# Substitutions in a minibinder against a DUF3168 domain-containing protein

An arginine, with its long arm and positively charged tip, sits in a loop beside the β-strands of this site on a DUF3168 domain-containing protein. A 69-residue minibinder was modelled against it. All structures and outcomes here came from prediction rather than experiment.

Target: MPATTSGAFRAFLTAQLGPGVPVFRDGPRPGQLLPYVVVQEGTSYTPHPAVNGDYGDPARELVVQELVQVDVVQQARQQAAGAAPSGEDYTLAERVMWLCSQPRITGPGTSHVNGVQLQAAHREPIADNVVRHVITVLVTRTLQHL

Starting binder: HREFRVPTEVEDLPDGRKLVILELQYQDNQGRWQVQYFHVLMSPGDSVQRLIRKRNSFMRIIEEQLDNQ

Predicted complex (target, then binder):
């Protein structure tokens, strides 16, 4: 079944990040080890209104925008053995932000996606040495079955 | 109503479809040039009118974004 925007993003990020970084739609499984990524369901629409002259056109397609939140949950600081304590580890979050700024999303269930734009990112400490990077992406897509 | 420039590239896909990449260039409310990328997958039977309608929809979406600032 295609494919909510969150489903399309989950599939895309899973393919790009590889098996060491699981990607979820509905939160991590109990006991999930770090790091992981969560794609939240987006529910805000700004549908393209029917233009004058296009009323009743069966080939009409509606284009909407949706805000999608992507969470990167990881250890806050690098923990490499023998290394001096370092600052915050942004490597995975920056990779996800880069992937969420691509001009296109490819893969199963993505044919309805027309564009993505990185909107915002911020960081929330959520436990000792654990942070959540909250990444907001504006997705432009075509409504299915119109 | 806003002015757009839309350089366009076409990428041939292995399955015979075309990926049309649209670079929408526009001025924001402060007169600064901005760019937003969109893409459309075109099957061999798709009309140019479908592409034009999509491009116009993307322009309208940007206009709505700017009007809501």
């Amino acid at each position: 079944m295609p494919a909510t925007t969150s489903g399309a993003f989950r599939a895309f990020l899973t393919a790009q990040l590889g098996p060491g970084v699981p990607v979820f739609r509905d939160g991590p499984r109990p006991g999930q080890l770090l790091p992981y990524v969560v794609v939240q369901e987006g529910t805000s629409y700004t549908p393209h209104p029917a233009v004058n002259g296009d009323y009743g056109d069966p080939a009409r397609e509606l284009v909407v925008q949706e805000l999608v939140q992507v969470d990167v949950v990881q250890q806050a600081r690098q923990q490499a053995a023998g290394a001096a304590p370092s600052g915050e580890d942004y490597t995975l979050a920056e990779r996800v932000m880069w992937l969420c700024s691509q001009p296109r999303i490819t893969g199963p269930g993505t044919s309805h996606v027309n564009g993505v734009q990185l909107q915002a990112a911020h960081r929330e400490p959520i436990a000792d040495n654990v942070v959540r990077h909250v990444i907001t992406v504006l997705v432009t897509r075509t409504l299915q079955h119109l | 109503h806003r002015e757009f420039r839309v350089p366009t590239e076409v990428e041939d896909l292995p399955d015979g479809r075309k990926l049309v990449i649209l670079e929408l260039q526009y001025q924001d409310n402060q007169g600064r040039w901005q760019v937003q990328y969109f893409h459309v997958l075109m099957s061999p039977g798709d009309s140019v009118q479908r592409l034009i309608r999509k491009r116009n929809s993307f322009m309208r979406i940007i206009e709505e974004q700017l009007d809501n600032q």

The binder's first and second strands met target Arg104, its third paired with target Asn114, and its helix lay across target Glu61, Val63 and Gln65. Each variant was compared with the baseline, the best design so far. Below, substituted residues are the binder's and their contact partners the target's.

## Glutamine 25 to glutamate, phenylalanine 38 to tyrosine

Gln25, in the second strand, had no steady partner; Phe38, in the third, rested on target Thr140. Computed binding went up, and this variant became the baseline. Glu25 remained unengaged, while Tyr38 also reached Asn114. A hydroxylated ring may suit these polar neighbours, although neither substitution was tested alone.

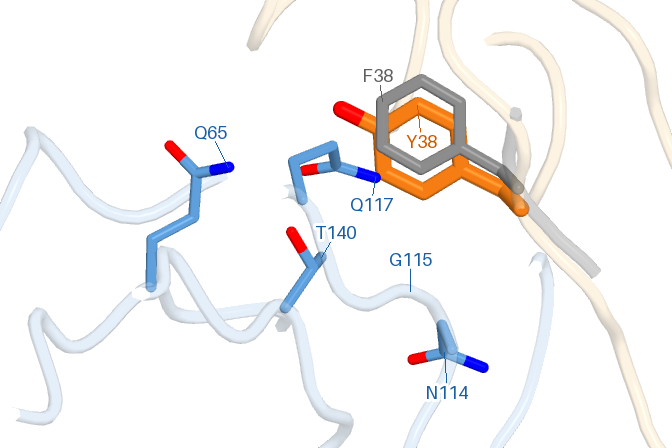
Phenylalanine 38 to tyrosine near target Asn114 and Thr140, with the old side chain gray, the new orange and target residues blue. Here and below, any dashes link polar atoms that lie close in one sampled model; the discussion ignores those that don't recur across predictions.

## Histidine 39 to tyrosine, lysine 54 to phenylalanine

His39, in the third strand, hydrogen-bonded to the target backbone at Pro103, Val113 and Asn114. Helical Lys54 formed a salt bridge with Glu61 and a hydrogen bond with Thr142. Predicted binding was essentially unchanged, so the baseline stood. Tyr39 kept the backbone pairing and lay against Pro103 and Arg104, while Phe54 covered Glu61 and Val63. Packing perhaps offset the lost polar bonds.

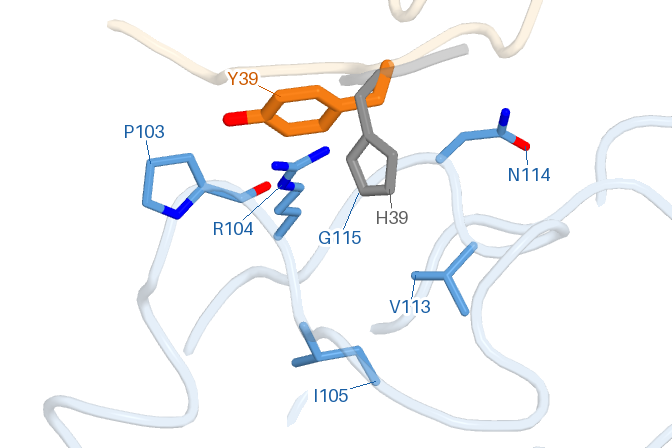
Histidine 39 to tyrosine beside target Pro103, Arg104 and Asn114.

## Histidine 39 to glutamine, arginine 50 to alanine

His39 bonded to the target backbone, and helical Arg50 paired with Glu61. The modelled interface improved greatly, and both substitutions entered the baseline. Gln39 hydrogen-bonded to the backbone of Arg104, Ile105 and Val113, while Ala50 had no steady partner. Binder Glu9 gained a salt bridge to Arg104, and binder Gln36 bonded to Val116 and Gln117. A flexible amide, able to donate and accept hydrogen bonds, plausibly fitted the loop better, though removing Arg50 may also have contributed.

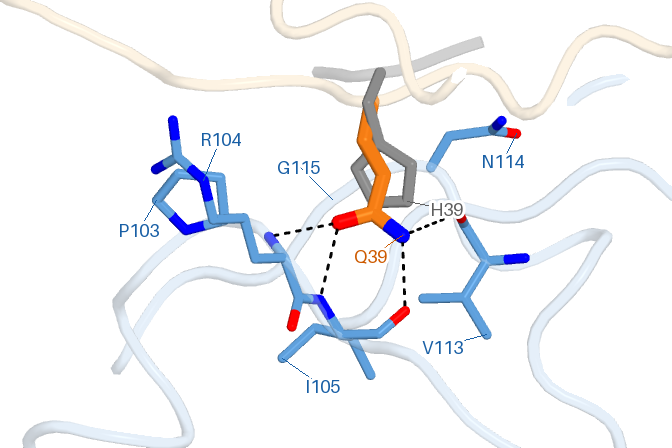
Histidine 39 to glutamine among target Arg104, Ile105 and Val113.

## Phenylalanine 58 to methionine, glutamate 64 to lysine

On the helix, Phe58 lay against target Val63, Asn114 and Thr140, and Glu64 hydrogen-bonded to His48. This variant was a much poorer predicted binder. Met58 retained only Asn114, and Lys64 moved to Pro49. Methionine probably could not replace the ring's broad surface, and lysine could not accept a hydrogen bond from histidine.

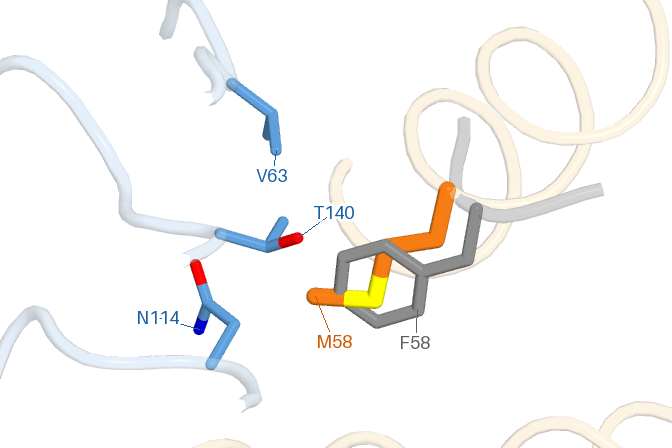
Phenylalanine 58 to methionine beside target Val63, Asn114 and Thr140.

## Alanine 50 to glutamine, isoleucine 61 to lysine

On the helix, Ala50 had no steady partner and Ile61 touched target Gln65. Computed binding went down sharply, and the binder could not be placed reliably. Burying a charge where isoleucine had sat was a possible cause.

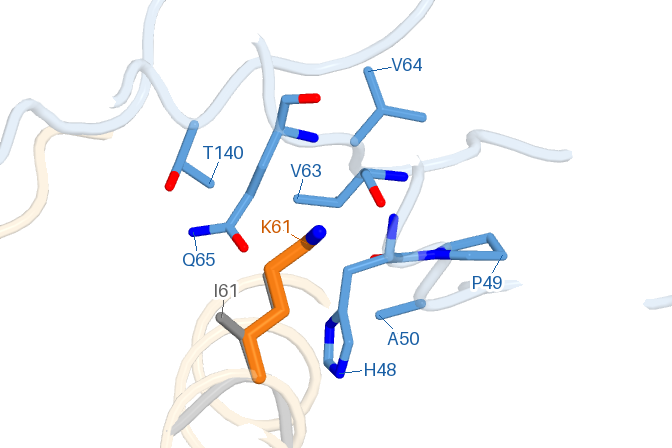
Isoleucine 61 to lysine near target Val63 and Gln65, overlaid on the baseline pose.

## Glutamine 39 to threonine, alanine 50 to arginine

Gln39 bonded to the target's loop backbone, whereas Ala50 was free. The pair was expected to hurt badly. Arg50 recovered its salt bridge with Glu61, but Thr39 lost Arg104 and Ile105, and binder Glu9 also released Arg104. Threonine was probably too short to span the loops, though the returning arginine may have shared responsibility.

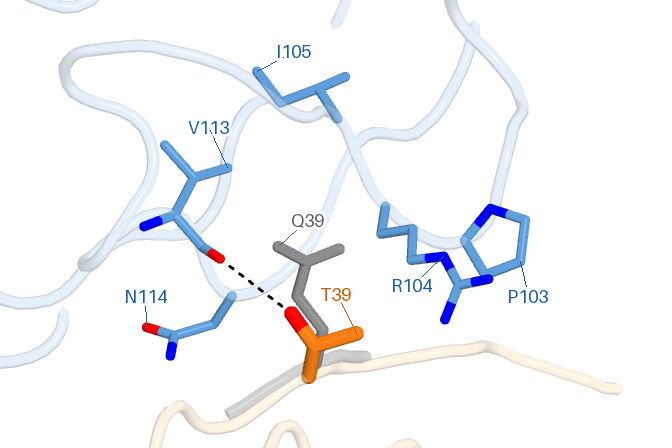
Glutamine 39 to threonine near target Arg104, Ile105 and Val113.

## Glutamate 11 to aspartate, alanine 50 to serine

Glu11, in the first strand, lay along target Arg104 and formed a salt bridge with it; Ala50 was unengaged. The modelled interface held level, and the baseline stayed. Asp11 kept the bridge and Ser50 hydrogen-bonded to Glu61. The shorter acid apparently sufficed.

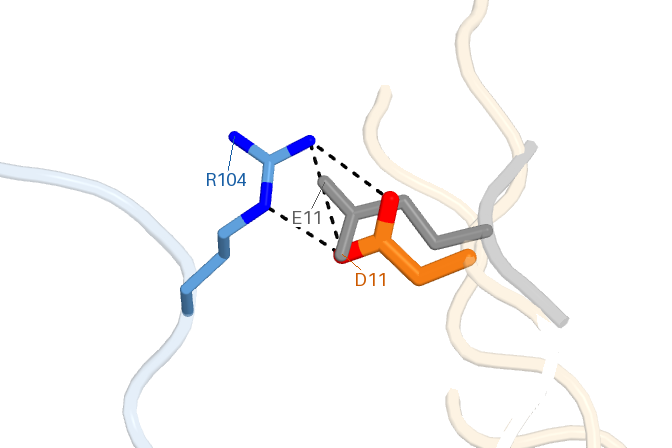
Glutamate 11 to aspartate beside target Arg104.

## Phenylalanine 58 to serine, glutamate 64 to serine

Phe58 covered target Val63, Asn114 and Thr140, while Glu64 engaged His48. Predicted binding was far weaker, with no dependable binding position. Small serines presumably supplied neither the ring's bulk nor the acid's reach.

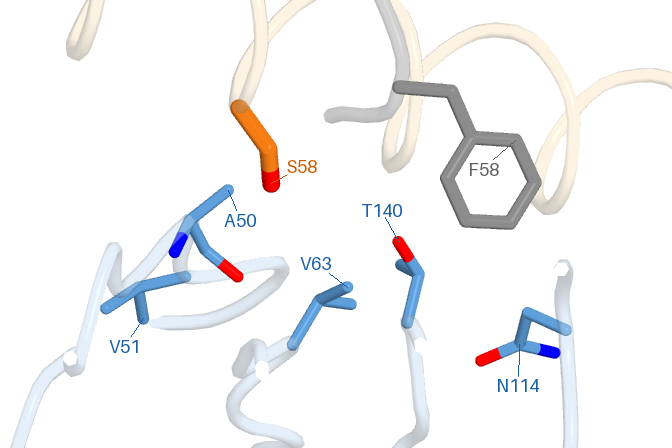
Phenylalanine 58 to serine near target Val63, Asn114 and Thr140, overlaid on the baseline pose.

## Glutamate 9 to leucine, glutamate 11 to aspartate

Both first-strand glutamates formed salt bridges with target Arg104. Computed binding scarcely moved, and the baseline was retained. Leu9 only grazed the arginine, while Asp11 maintained its bridge, suggesting that an acid at position 11 was enough.

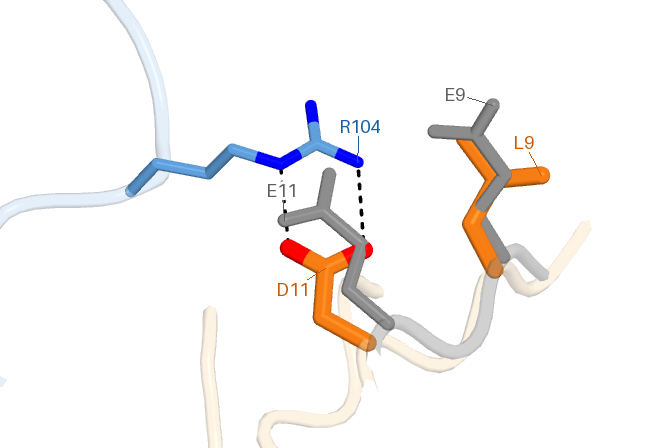
Glutamate 9 to leucine and glutamate 11 to aspartate around target Arg104.

## Leucine 19 to methionine, glutamate 64 to lysine

Leu19, in the second strand, leaned on target Arg104, and Glu64 bonded to His48. The modelled interface deteriorated markedly. Met19 lost the arginine, Lys64 hardly reached His48, and binder Ile21 left Pro103. Both the strand and the helix seemed to lose support.

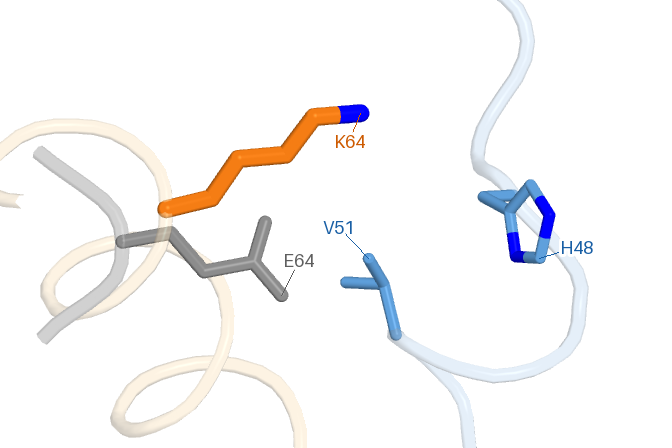
Glutamate 64 to lysine near target His48 and Val51.

## Histidine 1 to methionine, leucine 41 to proline

Terminal His1 had no steady partner; Leu41, in the third strand, touched target Ser111. This variant was a poorer predicted binder. Met1 stayed free, Pro41 still met Ser111, and binder Leu13 and Arg17 gained contacts, so contacts did not explain the decline. Proline, lacking a backbone NH, may have strained the strand.

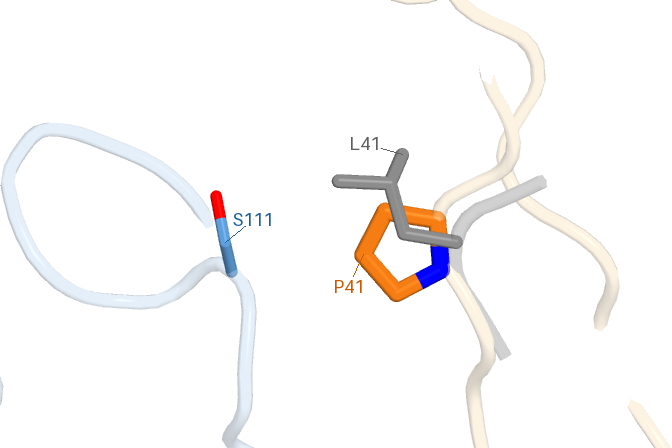
Leucine 41 to proline beside target Ser111.

## Leucine 19 to threonine, glutamate 64 to aspartate

Leu19 supported target Arg104, and Glu64 reached His48. Computed binding went down steeply. Thr19 lost contact, Asp64 touched His48 without hydrogen-bonding, and binder Gln39 lost Arg104 and Ile105. Both replacements may have been too short, even with the charge preserved.

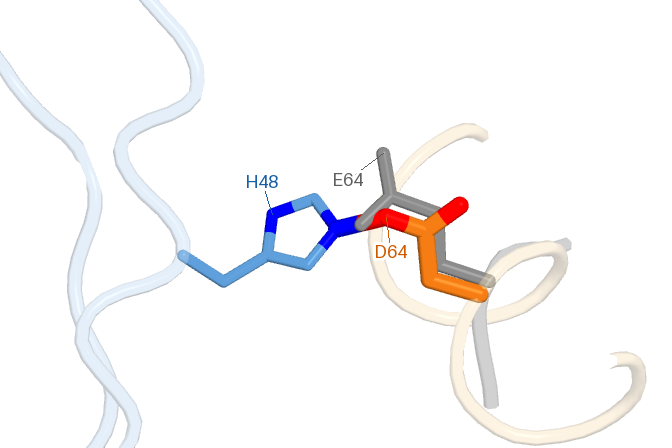
Glutamate 64 to aspartate beside target His48.

## Glutamate 11 to methionine, isoleucine 21 to glycine

Glu11 paired with target Arg104, while Ile21, in the second strand, rested on Pro103 and Arg104. These substitutions were expected to hurt considerably. Met11 touched the arginine but offered no countercharge, and Gly21 made no steady contact. Glycine probably left a gap and may have loosened the strand.

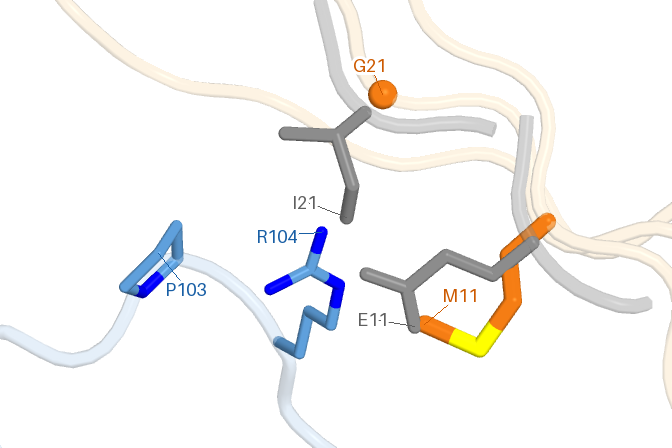
Glutamate 11 to methionine and isoleucine 21 to glycine near target Pro103 and Arg104.

## Glutamine 36 to leucine, phenylalanine 58 to leucine

Gln36, in the third strand, hydrogen-bonded to target Gln117 and the Val116 backbone; Phe58 covered Val63, Asn114 and Thr140. Predicted binding became much weaker, and the binder's placement was uncertain. Leucine lacks both an amide and a flat ring, and either loss could have mattered.

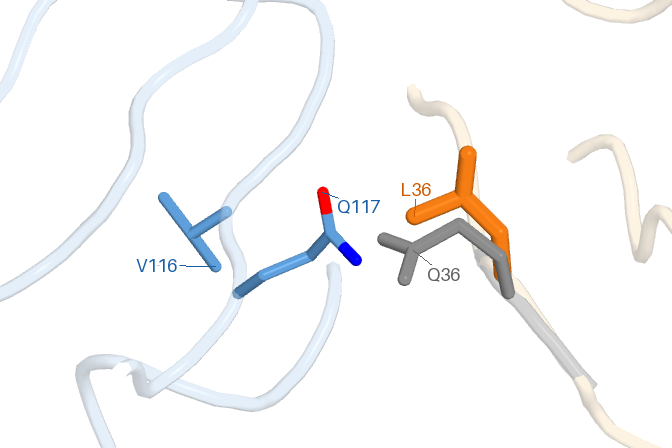
Glutamine 36 to leucine near target Val116 and Gln117, overlaid on the baseline pose.

## Glutamate 11 to alanine, lysine 54 to arginine

Glu11 paired with target Arg104, and Lys54 with Glu61 and Thr142. The modelled interface deteriorated severely. The binder shifted, with Ala11 only brushing Arg104 and Arg54 keeping Glu61 but losing Thr142. Since position 54 had accommodated phenylalanine in another pair, the missing acid was the likelier cause.

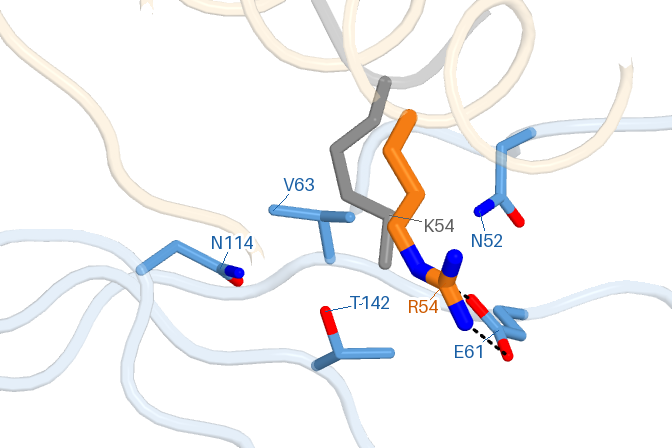
Lysine 54 to arginine near target Glu61 and Thr142.

## Leucine 19 to valine, glutamate 64 to isoleucine

Leu19 lay against target Arg104, and Glu64 bonded to His48. The result was a far poorer predicted binder, without a trustworthy pose. Valine may have fallen short of the arginine, and isoleucine's side chain could not hydrogen-bond.

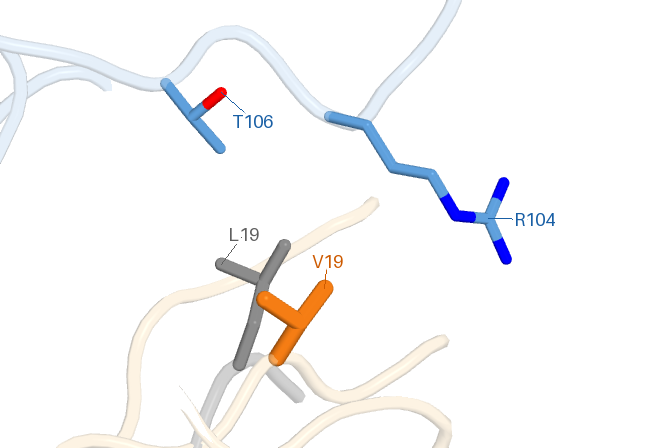
Leucine 19 to valine near target Arg104 and Thr106, overlaid on the baseline pose.

## What the target favored

The best design carried glutamine 25 to glutamate, phenylalanine 38 to tyrosine, histidine 39 to glutamine and arginine 50 to alanine. Its interface was confidently modelled, and its predicted binding was far stronger than the starting design's.

Final binder: HREFRVPTEVEDLPDGRKLVILELEYQDNQGRWQVQYYQVLMSPGDSVQALIRKRNSFMRIIEEQLDNQ

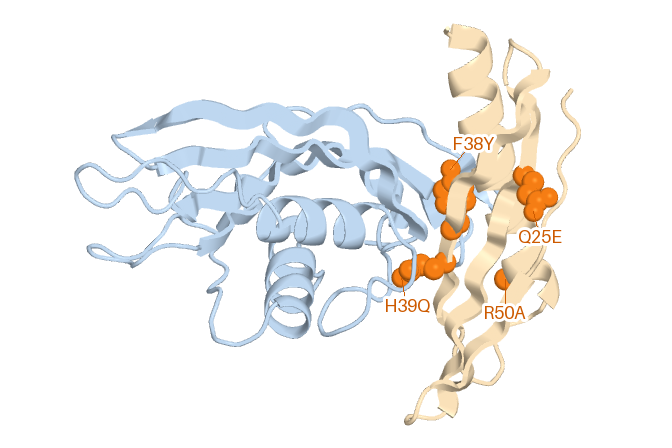
The final complex, with the target pale blue, the binder pale orange and substituted side chains as orange spheres.

Because substitutions came in pairs, individual preferences remained inferences. On the third strand, the predictions favored Gln39 reaching the target's loop backbone while pairing with Asn114, flanked by Tyr38 against target Thr140 and Gln36 against target Gln117. Around target Arg104, they favored an acid at binder position 11, with nonpolar support from Leu19 and Ile21. On the helix, they favored the Phe58 ring over target Val63, nonpolar Ile61, and Glu64 long enough to bond with target His48.

Binder positions 9 and 54 appeared more forgiving, and small residues sufficed at 50. The predictions argued against removing the acid at 11, shortening Gln39, placing proline at 41 or lysine at 61, and replacing Leu19, Ile21, Phe58 or Glu64.